Researcher: An isoleucine on one of the target's helices lies against two helices of our starting minibinder. The target is a PaaX-like protein from Bacillaceae, possibly just one domain of it.

Target sequence: MLQHLITSKTRLRLLVKFFVYEGTEAYLRELAKEFGDSTNAVRVELNRLTDCGLLTRSEEGNRKFYQANPEHPFYADVQYIVRRYIGWFEFEQVYKYQKEHIQSIYLREKEDERDTYEYVITQKSGDGHIDLDMAEAVGIPIVLEDNVEETRDPHTPCFLIWMNEQQDTVPC

Starting binder: SPHILRAILEAIFAKLMGVNYGGGNPEEDEELERDFNELIRIAEEEDEDDLVAILRHFRNALRARMRERERRQ

The two are predicted to dock like this:
């Protein structure tokens, strides 16, 4: 048995945060808030993942942000394993034709099932519909909520992995 | 199986940390090689061909580092 391979919860959360979607960027305090971890615990694991090259650190003004390093020779392998772990390929089947109606996607840890996640989708304002009938067929937990940030439980890790910043209205 | 996927991620991280610190010592590298061997066996039993390929890729990289250390002696 592989008992000496100790799994850090903070490290797993960082890998999930940064390796599900391409181009995810985040700051230390944001990550600590999302994970319900101390900033010191998150900083230690961010430094380790940066030192091994899986993350890069950049500066914007006076703040540092982190993102996955797509130039790392094992980037695709890590991404594939994380996506397998979180059921991304099944989730993609549910949402890929409905993406224009989605405002944000979160991954939320399920407290009663160790180290498992559910997808939480918020809907854009308007007359669009999000159809979750397929979620049961593919066997992954997906929920639709009106506002994750207003109902967030600080004791339950919940990570923003994608947000729609485009609007249907065009200026001019 | 979520257990094997988490173990694979930790083995990958352990291998990468060894590279960053100038390589692990020979005992740590040998233990990690045994870990990749066990993970490959489990993945083969579960017919996870894609995981086997990934695990072999990392094991090859680990073995190359071990040979480089021996060559520098």
């Amino acid at each position: 048995m592989l008992q000496h391979l100790i799994t850090s919860k903070t490290r797993l959360r960082l890998l999930v945060k940064f390796f599900v979607y391409e181009g995810t960027e985040a700051y230390l305090r944001e990550l600590a808030k999302e994970f319900g971890d101390s900033t010191n615990a998150v900083r230690v694991e961010l430094n380790r993942l940066t030192d091994c090259g899986l993350l890069t650190r950049s500066e914007e003004g006076n703040r540092k942000f982190y993102q996955a390093n797509p130039e790392h020779p094992f980037y695709a392998d890590v991404q594939y394993i994380v996506r397998r772990y979180i059921g991304w390929f099944e989730f993609e089947q549910v949402y890929k034709y409905q993406k224009e109606h989605i405002q944000s996607i979160y991954l939320r840890e399920k407290e009663d099932e160790r180290d498992t996640y559910e997808y939480v989708i918020t809907q854009k304002s308007g007359d669009g519909h999000i159809d979750l009938d397929m979620a049961e067929a593919v066997g992954i937990p997906i929920v639709l909520e009106d506002n994750v940030e207003e109902t967030r439980d600080p004791h339950t890790p919940c990570f923003l992995i994608w947000m729609n910043e485009q609007q249907d209205t065009v200026p001019c | 199986s979520p257990h094997i996927l988490r173990a694979i991620l930790e083995a990958i991280f352990a291998k990468l940390m060894g590279v960053n610190y100038g390589g692990g010592n020979p005992e740590e590298d040998e233990e990690l090689e045994r870990d990749f061997n066990e993970l490959i066996r489990i993945a083969e039993e579960e017919d996870e061909d894609d995981l086997v390929a990934i695990l072999r890729h990392f094991r090859n990289a680990l073995r190359a580092r071990m040979r480089e250390r021996e060559r520098r002696q």

How is the binder arranged around that residue?

Modeller: That isoleucine is target I81, and binder helices 1 and 3 meet over it, while helix 2 touches the target's N-terminus. Every structure and outcome here is computed, and none comes from an assay.

Researcher: Does R6N, in the binder's helix 1, sacrifice binding strength?

Modeller: No, predicted strength is preserved. R6 forms a salt bridge with target D115 and packs against L12 and Y85. The shorter, neutral asparagine keeps only Y85, so the bridge appears dispensable. The starting binder remains the best design so far.

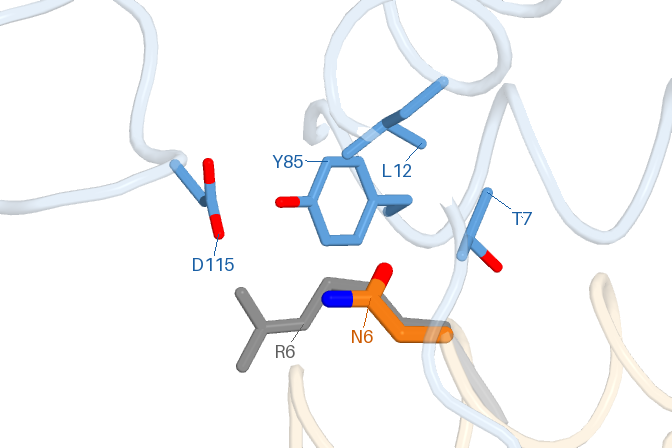
R6N near target T7, L12, Y85 and D115, with the old side chain gray, the new one orange and target residues blue. Each close-up shows one of several predicted models, with close polar atoms joined by dashes; the discussion ignores those that don't recur across predictions.

Researcher: If I54Y were adopted in helix 3, would it be worth keeping?

Modeller: No, predicted binding declines sharply. I54 rests on target D77, Y80 and I81. Tyrosine loses I81, and binder H57 loses its hydrogen bond to D77. The large ring probably fits poorly where a compact, branched side chain sits.

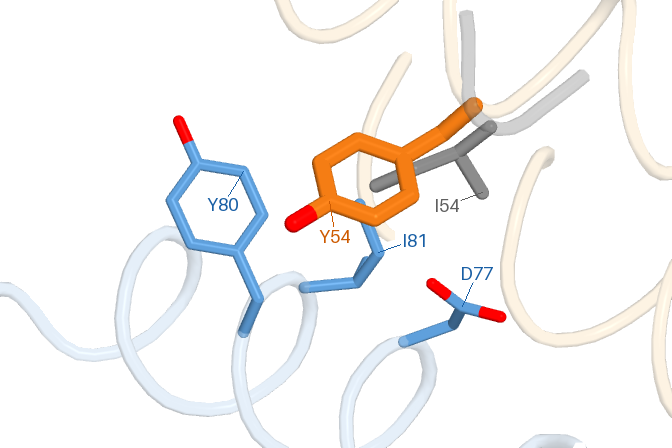
I54Y beside target D77, Y80 and I81.

Researcher: Would you expect L5Y, early in helix 1, to help the binder engage the target?

Modeller: No, it should hinder engagement. Tyrosine keeps leucine's packing on target I81, R84 and Y85 and adds a hydrogen bond to R84, while binder E10 gains one to T7. The contacts don't explain the decline, but extra hydrogen bonds evidently guarantee nothing.

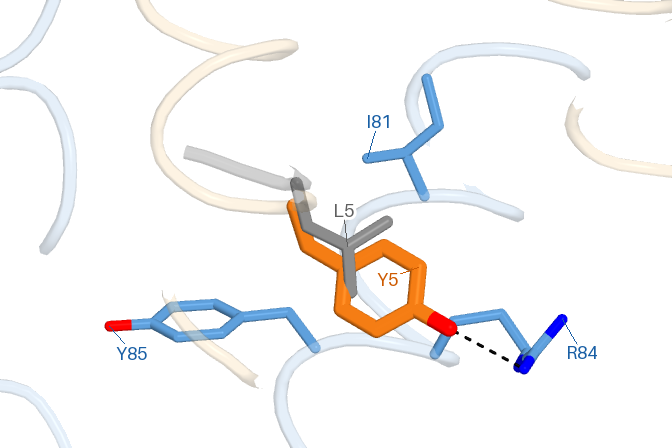
L5Y beside target I81, R84 and Y85.

Researcher: Would you anticipate weaker binding from the E48P variant?

Modeller: Yes, much weaker binding is anticipated. E48, in the loop before helix 3, forms a salt bridge with target R84, whereas proline makes no lasting contact. Binder D47 picks up a bridge to R84, yet that does not rescue the variant. Proline's restriction of the backbone may therefore matter as well as the lost charge.

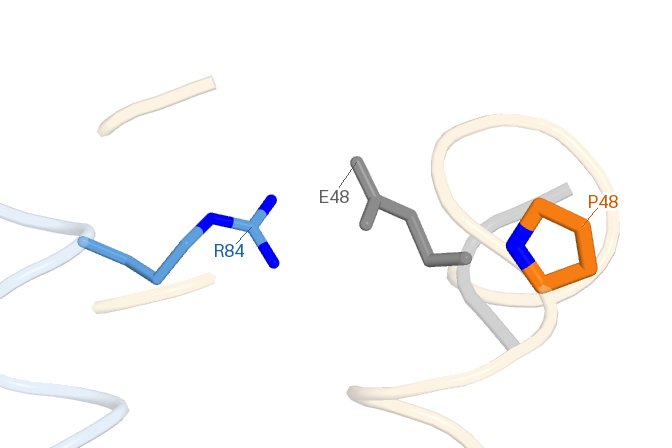
E48P near target R84.

Researcher: Say what E31Y, in helix 2, does to the interaction.

Modeller: Nothing notable; the predicted interaction holds. E31 packs against target H4 and hydrogen-bonds to it. Tyrosine keeps only the packing, which suggests that bond contributes little. We keep glutamate.

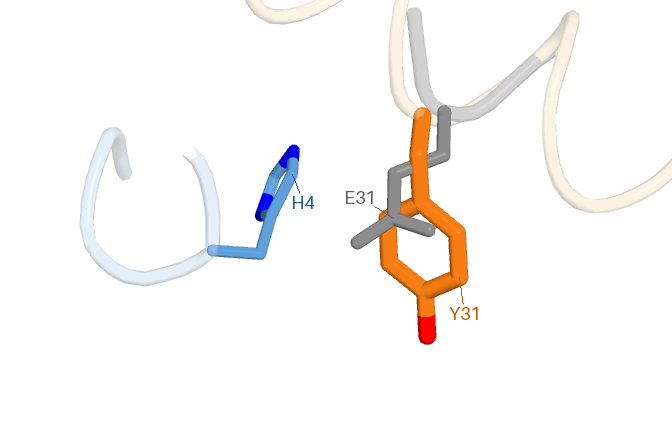
E31Y beside target H4.

Researcher: Does L9F, in helix 1, cost binding strength?

Modeller: Yes, a great deal of predicted strength is lost. L9 sits against the hydrophobic target residues L15, I81 and V82. Phenylalanine keeps these and reaches L12 too, but binder L16 comes away from target C52 and H72. Despite some new packing elsewhere, the bulkier ring seems to disturb how the helix sits.

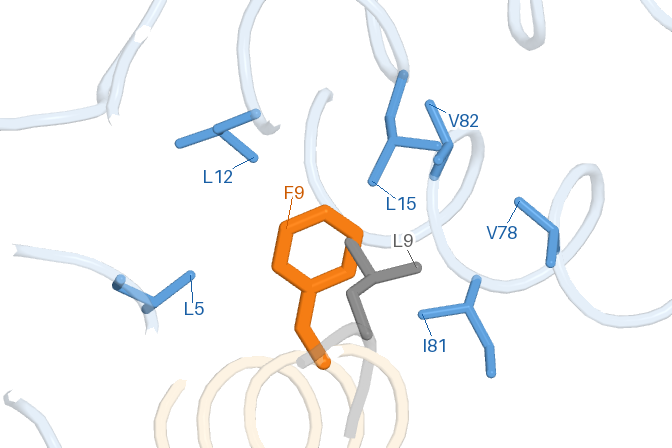
L9F among target L5, L12, L15, V78, I81 and V82.

Researcher: Would E10D, at the next position, be worth adopting?

Modeller: Not especially; predicted binding barely changes. E10 packs on target T7 and forms a salt bridge with R11. Aspartate, one carbon shorter, loses the bridge and touches target L5 and T7. This charge pair also looks optional.

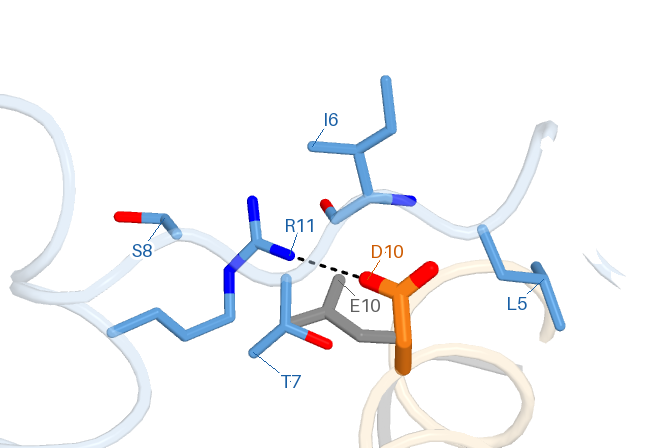
E10D near target L5, I6, T7, S8 and R11.

Researcher: Would you expect H57R, in helix 3, to help engagement?

Modeller: Yes, it should help. H57 packs on target F74 and hydrogen-bonds to D77. Arginine gives up F74 but forms a salt bridge with D77. Histidine is mostly uncharged at neutral pH, so a full positive charge plausibly suits that carboxylate better. This becomes the best design so far, and R57 is carried forward.

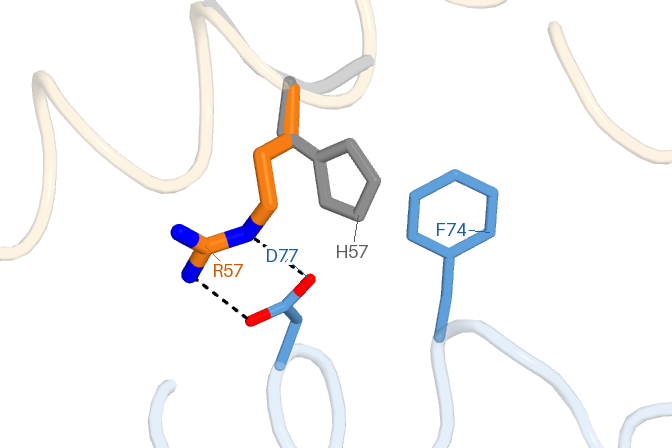
H57R beside target F74 and D77.

Researcher: Would you anticipate the L9H variant binding less well than that design?

Modeller: Yes, far weaker binding is anticipated. Histidine leaves target L15 and V82 and lies against I81, R84 and Y85. The binder shifts: its F13 moves onto target L12, L15 and I81, while its P2 and L5 lose Y85. A polar ring is probably ill suited to leucine's greasy seat. Taken with L9F, this suggests that both shape and hydrophobicity count here.

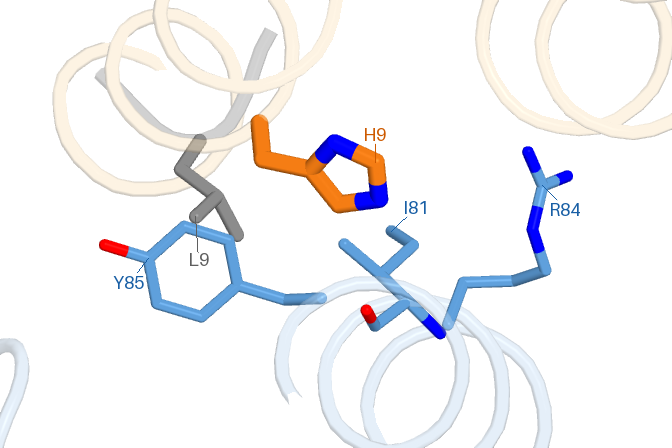
L9H with target I81, R84 and Y85, the old binder laid onto the new pose.

Researcher: Tell me what L39Y, in helix 2, does to the interaction.

Modeller: It loosens the predicted interaction. L39 packs on target L2, but tyrosine finds no steady partner. Helix 1 also loses packing, with binder P2 leaving Y85, I8 leaving I81 and L9 leaving L15, though A61 gains target F74. The larger residue may unsettle the way the helices sit together.

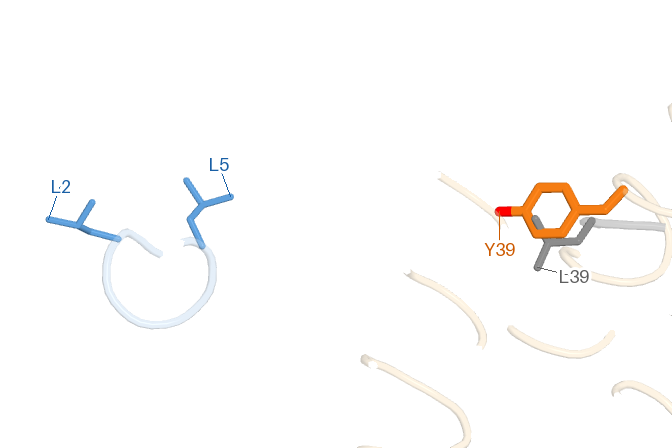
L39Y near target L2 and L5.

Researcher: Does F13L, midway along helix 1, sacrifice strength?

Modeller: No, strength is expected to hold. F13 covers target R11, R48, L49 and C52, while leucine touches R11 and L15. Binder Y21 gains packing on R48, perhaps offsetting some of the lost contacts. A smaller hydrophobic residue seems adequate in this pose, but with no gain, F13 stays.

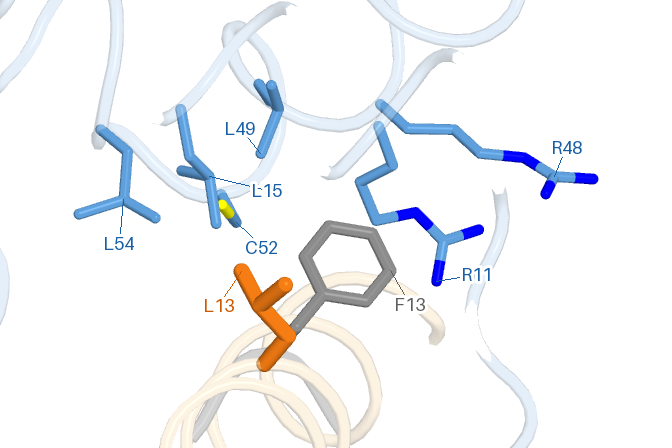
F13L among target R11, L15, R48, L49, C52 and L54.

Researcher: If we adopted K15A, also in helix 1, would it be worth keeping?

Modeller: Not especially; computed binding hardly moves. Neither lysine nor alanine makes a persistent target contact, so there is little for the mutation to disturb. K15 stays.

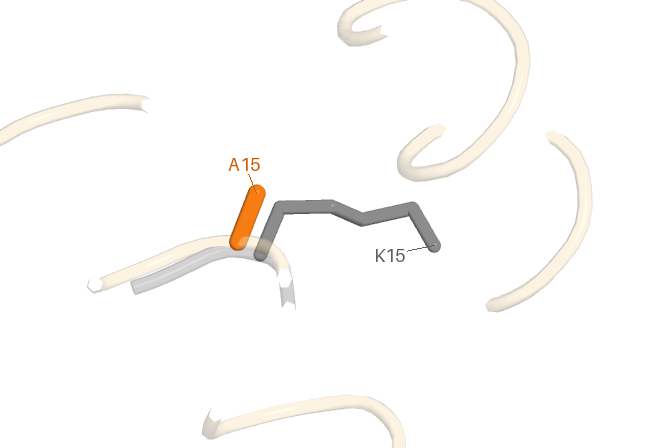
K15A, with no target residue close enough to be drawn.

Researcher: Would you expect E31H to help the binder engage?

Modeller: No, predicted engagement seems unaffected. Histidine loses both the hydrogen bond and the packing that glutamate has with target H4. Together with E31Y, this implies that the H4 contact carries little weight. It is not adopted.

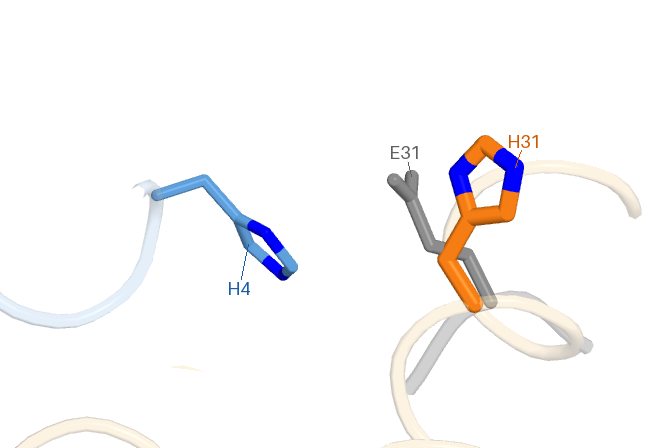
E31H near target H4.

Researcher: Would you anticipate weaker binding with M17D, late in helix 1?

Modeller: No, comparable binding is anticipated. M17 packs against target R48, and aspartate forms a salt bridge with it instead. Arginine offers both a hydrocarbon stem and a charged tip, so the two contacts may be a roughly even trade. We retain methionine.

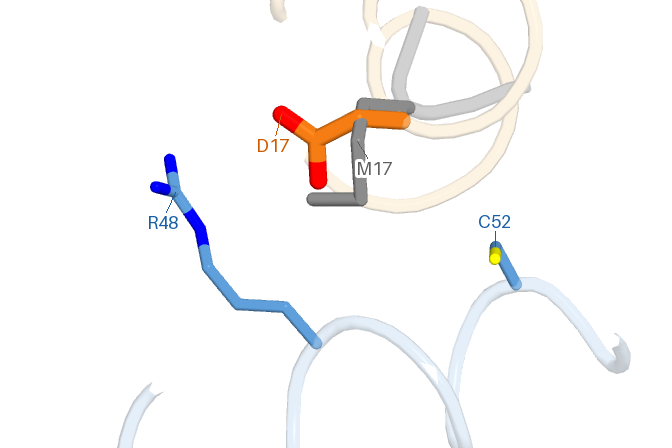
M17D near target R48 and C52.

Researcher: Say what N20L, at the end of helix 1, does to the interaction.

Modeller: It tightens the predicted interaction. N20 touches target D51 and hydrogen-bonds to its backbone. Leucine instead packs on C52, L54 and F74, a nonpolar patch that should suit it. The binder also shifts: its L9 gains target R84 and Y85 and its I12 gains I81, while its P2 and L5 leave Y85 and its R6 leaves L12. The benefit may come from both the new patch and this repositioning. L20 is carried forward.

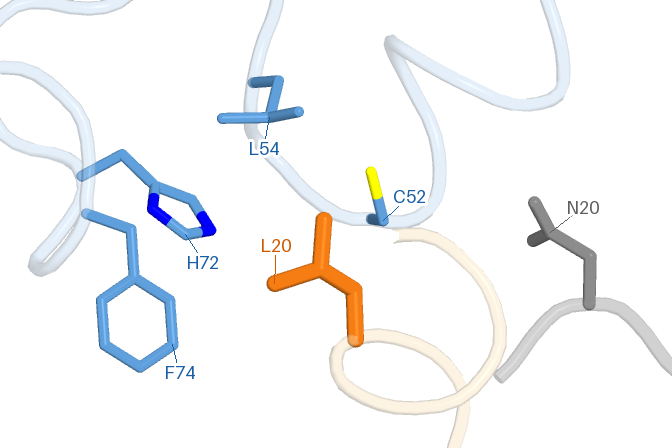
N20L with target C52, L54, H72 and F74, the old binder laid onto the new pose.

Researcher: Which design is best overall?

Modeller: The one carrying H57R and N20L. It is predicted to bind far better than the start, and its modelled interface is confident.

Final binder: SPHILRAILEAIFAKLMGVLYGGGNPEEDEELERDFNELIRIAEEEDEDDLVAILRRFRNALRARMRERERRQ

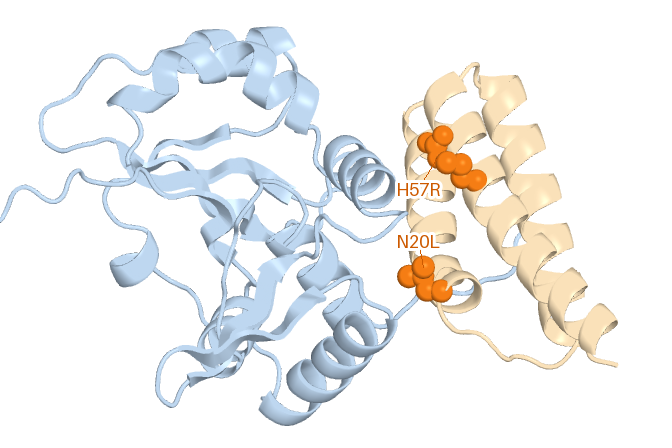
The whole final complex, with the target pale blue, the binder pale orange and the side chains that differ from the start as orange spheres.

Researcher: What does this target want from a binder?

Modeller: The predictions favor a hydrophobic face along helix 1, supported by helix 3. In the final model, binder L9, I12, F13, I54 and F58 all gather on target I81. F13 also reaches target L12, L15, V82 and Y85, binder L16 meets V78, and binder L20 covers C52, L54 and F74. Around that core, the predictions favor arginine at binder position 57 for target D77 and retaining the loop glutamate at 48 for R84.

They favor keeping aliphatic side chains at binder positions 5, 9, 39 and 54, where every ring tried lowers predicted binding, and avoiding proline at 48. Positions 6, 10, 13, 15, 17 and 31 tolerate the mutations tried, although those results precede the shift that comes with L20 and may not all carry over. An added hydrogen bond or salt bridge is no assurance of better predicted binding; the side chain must also suit the shape and polarity of its site.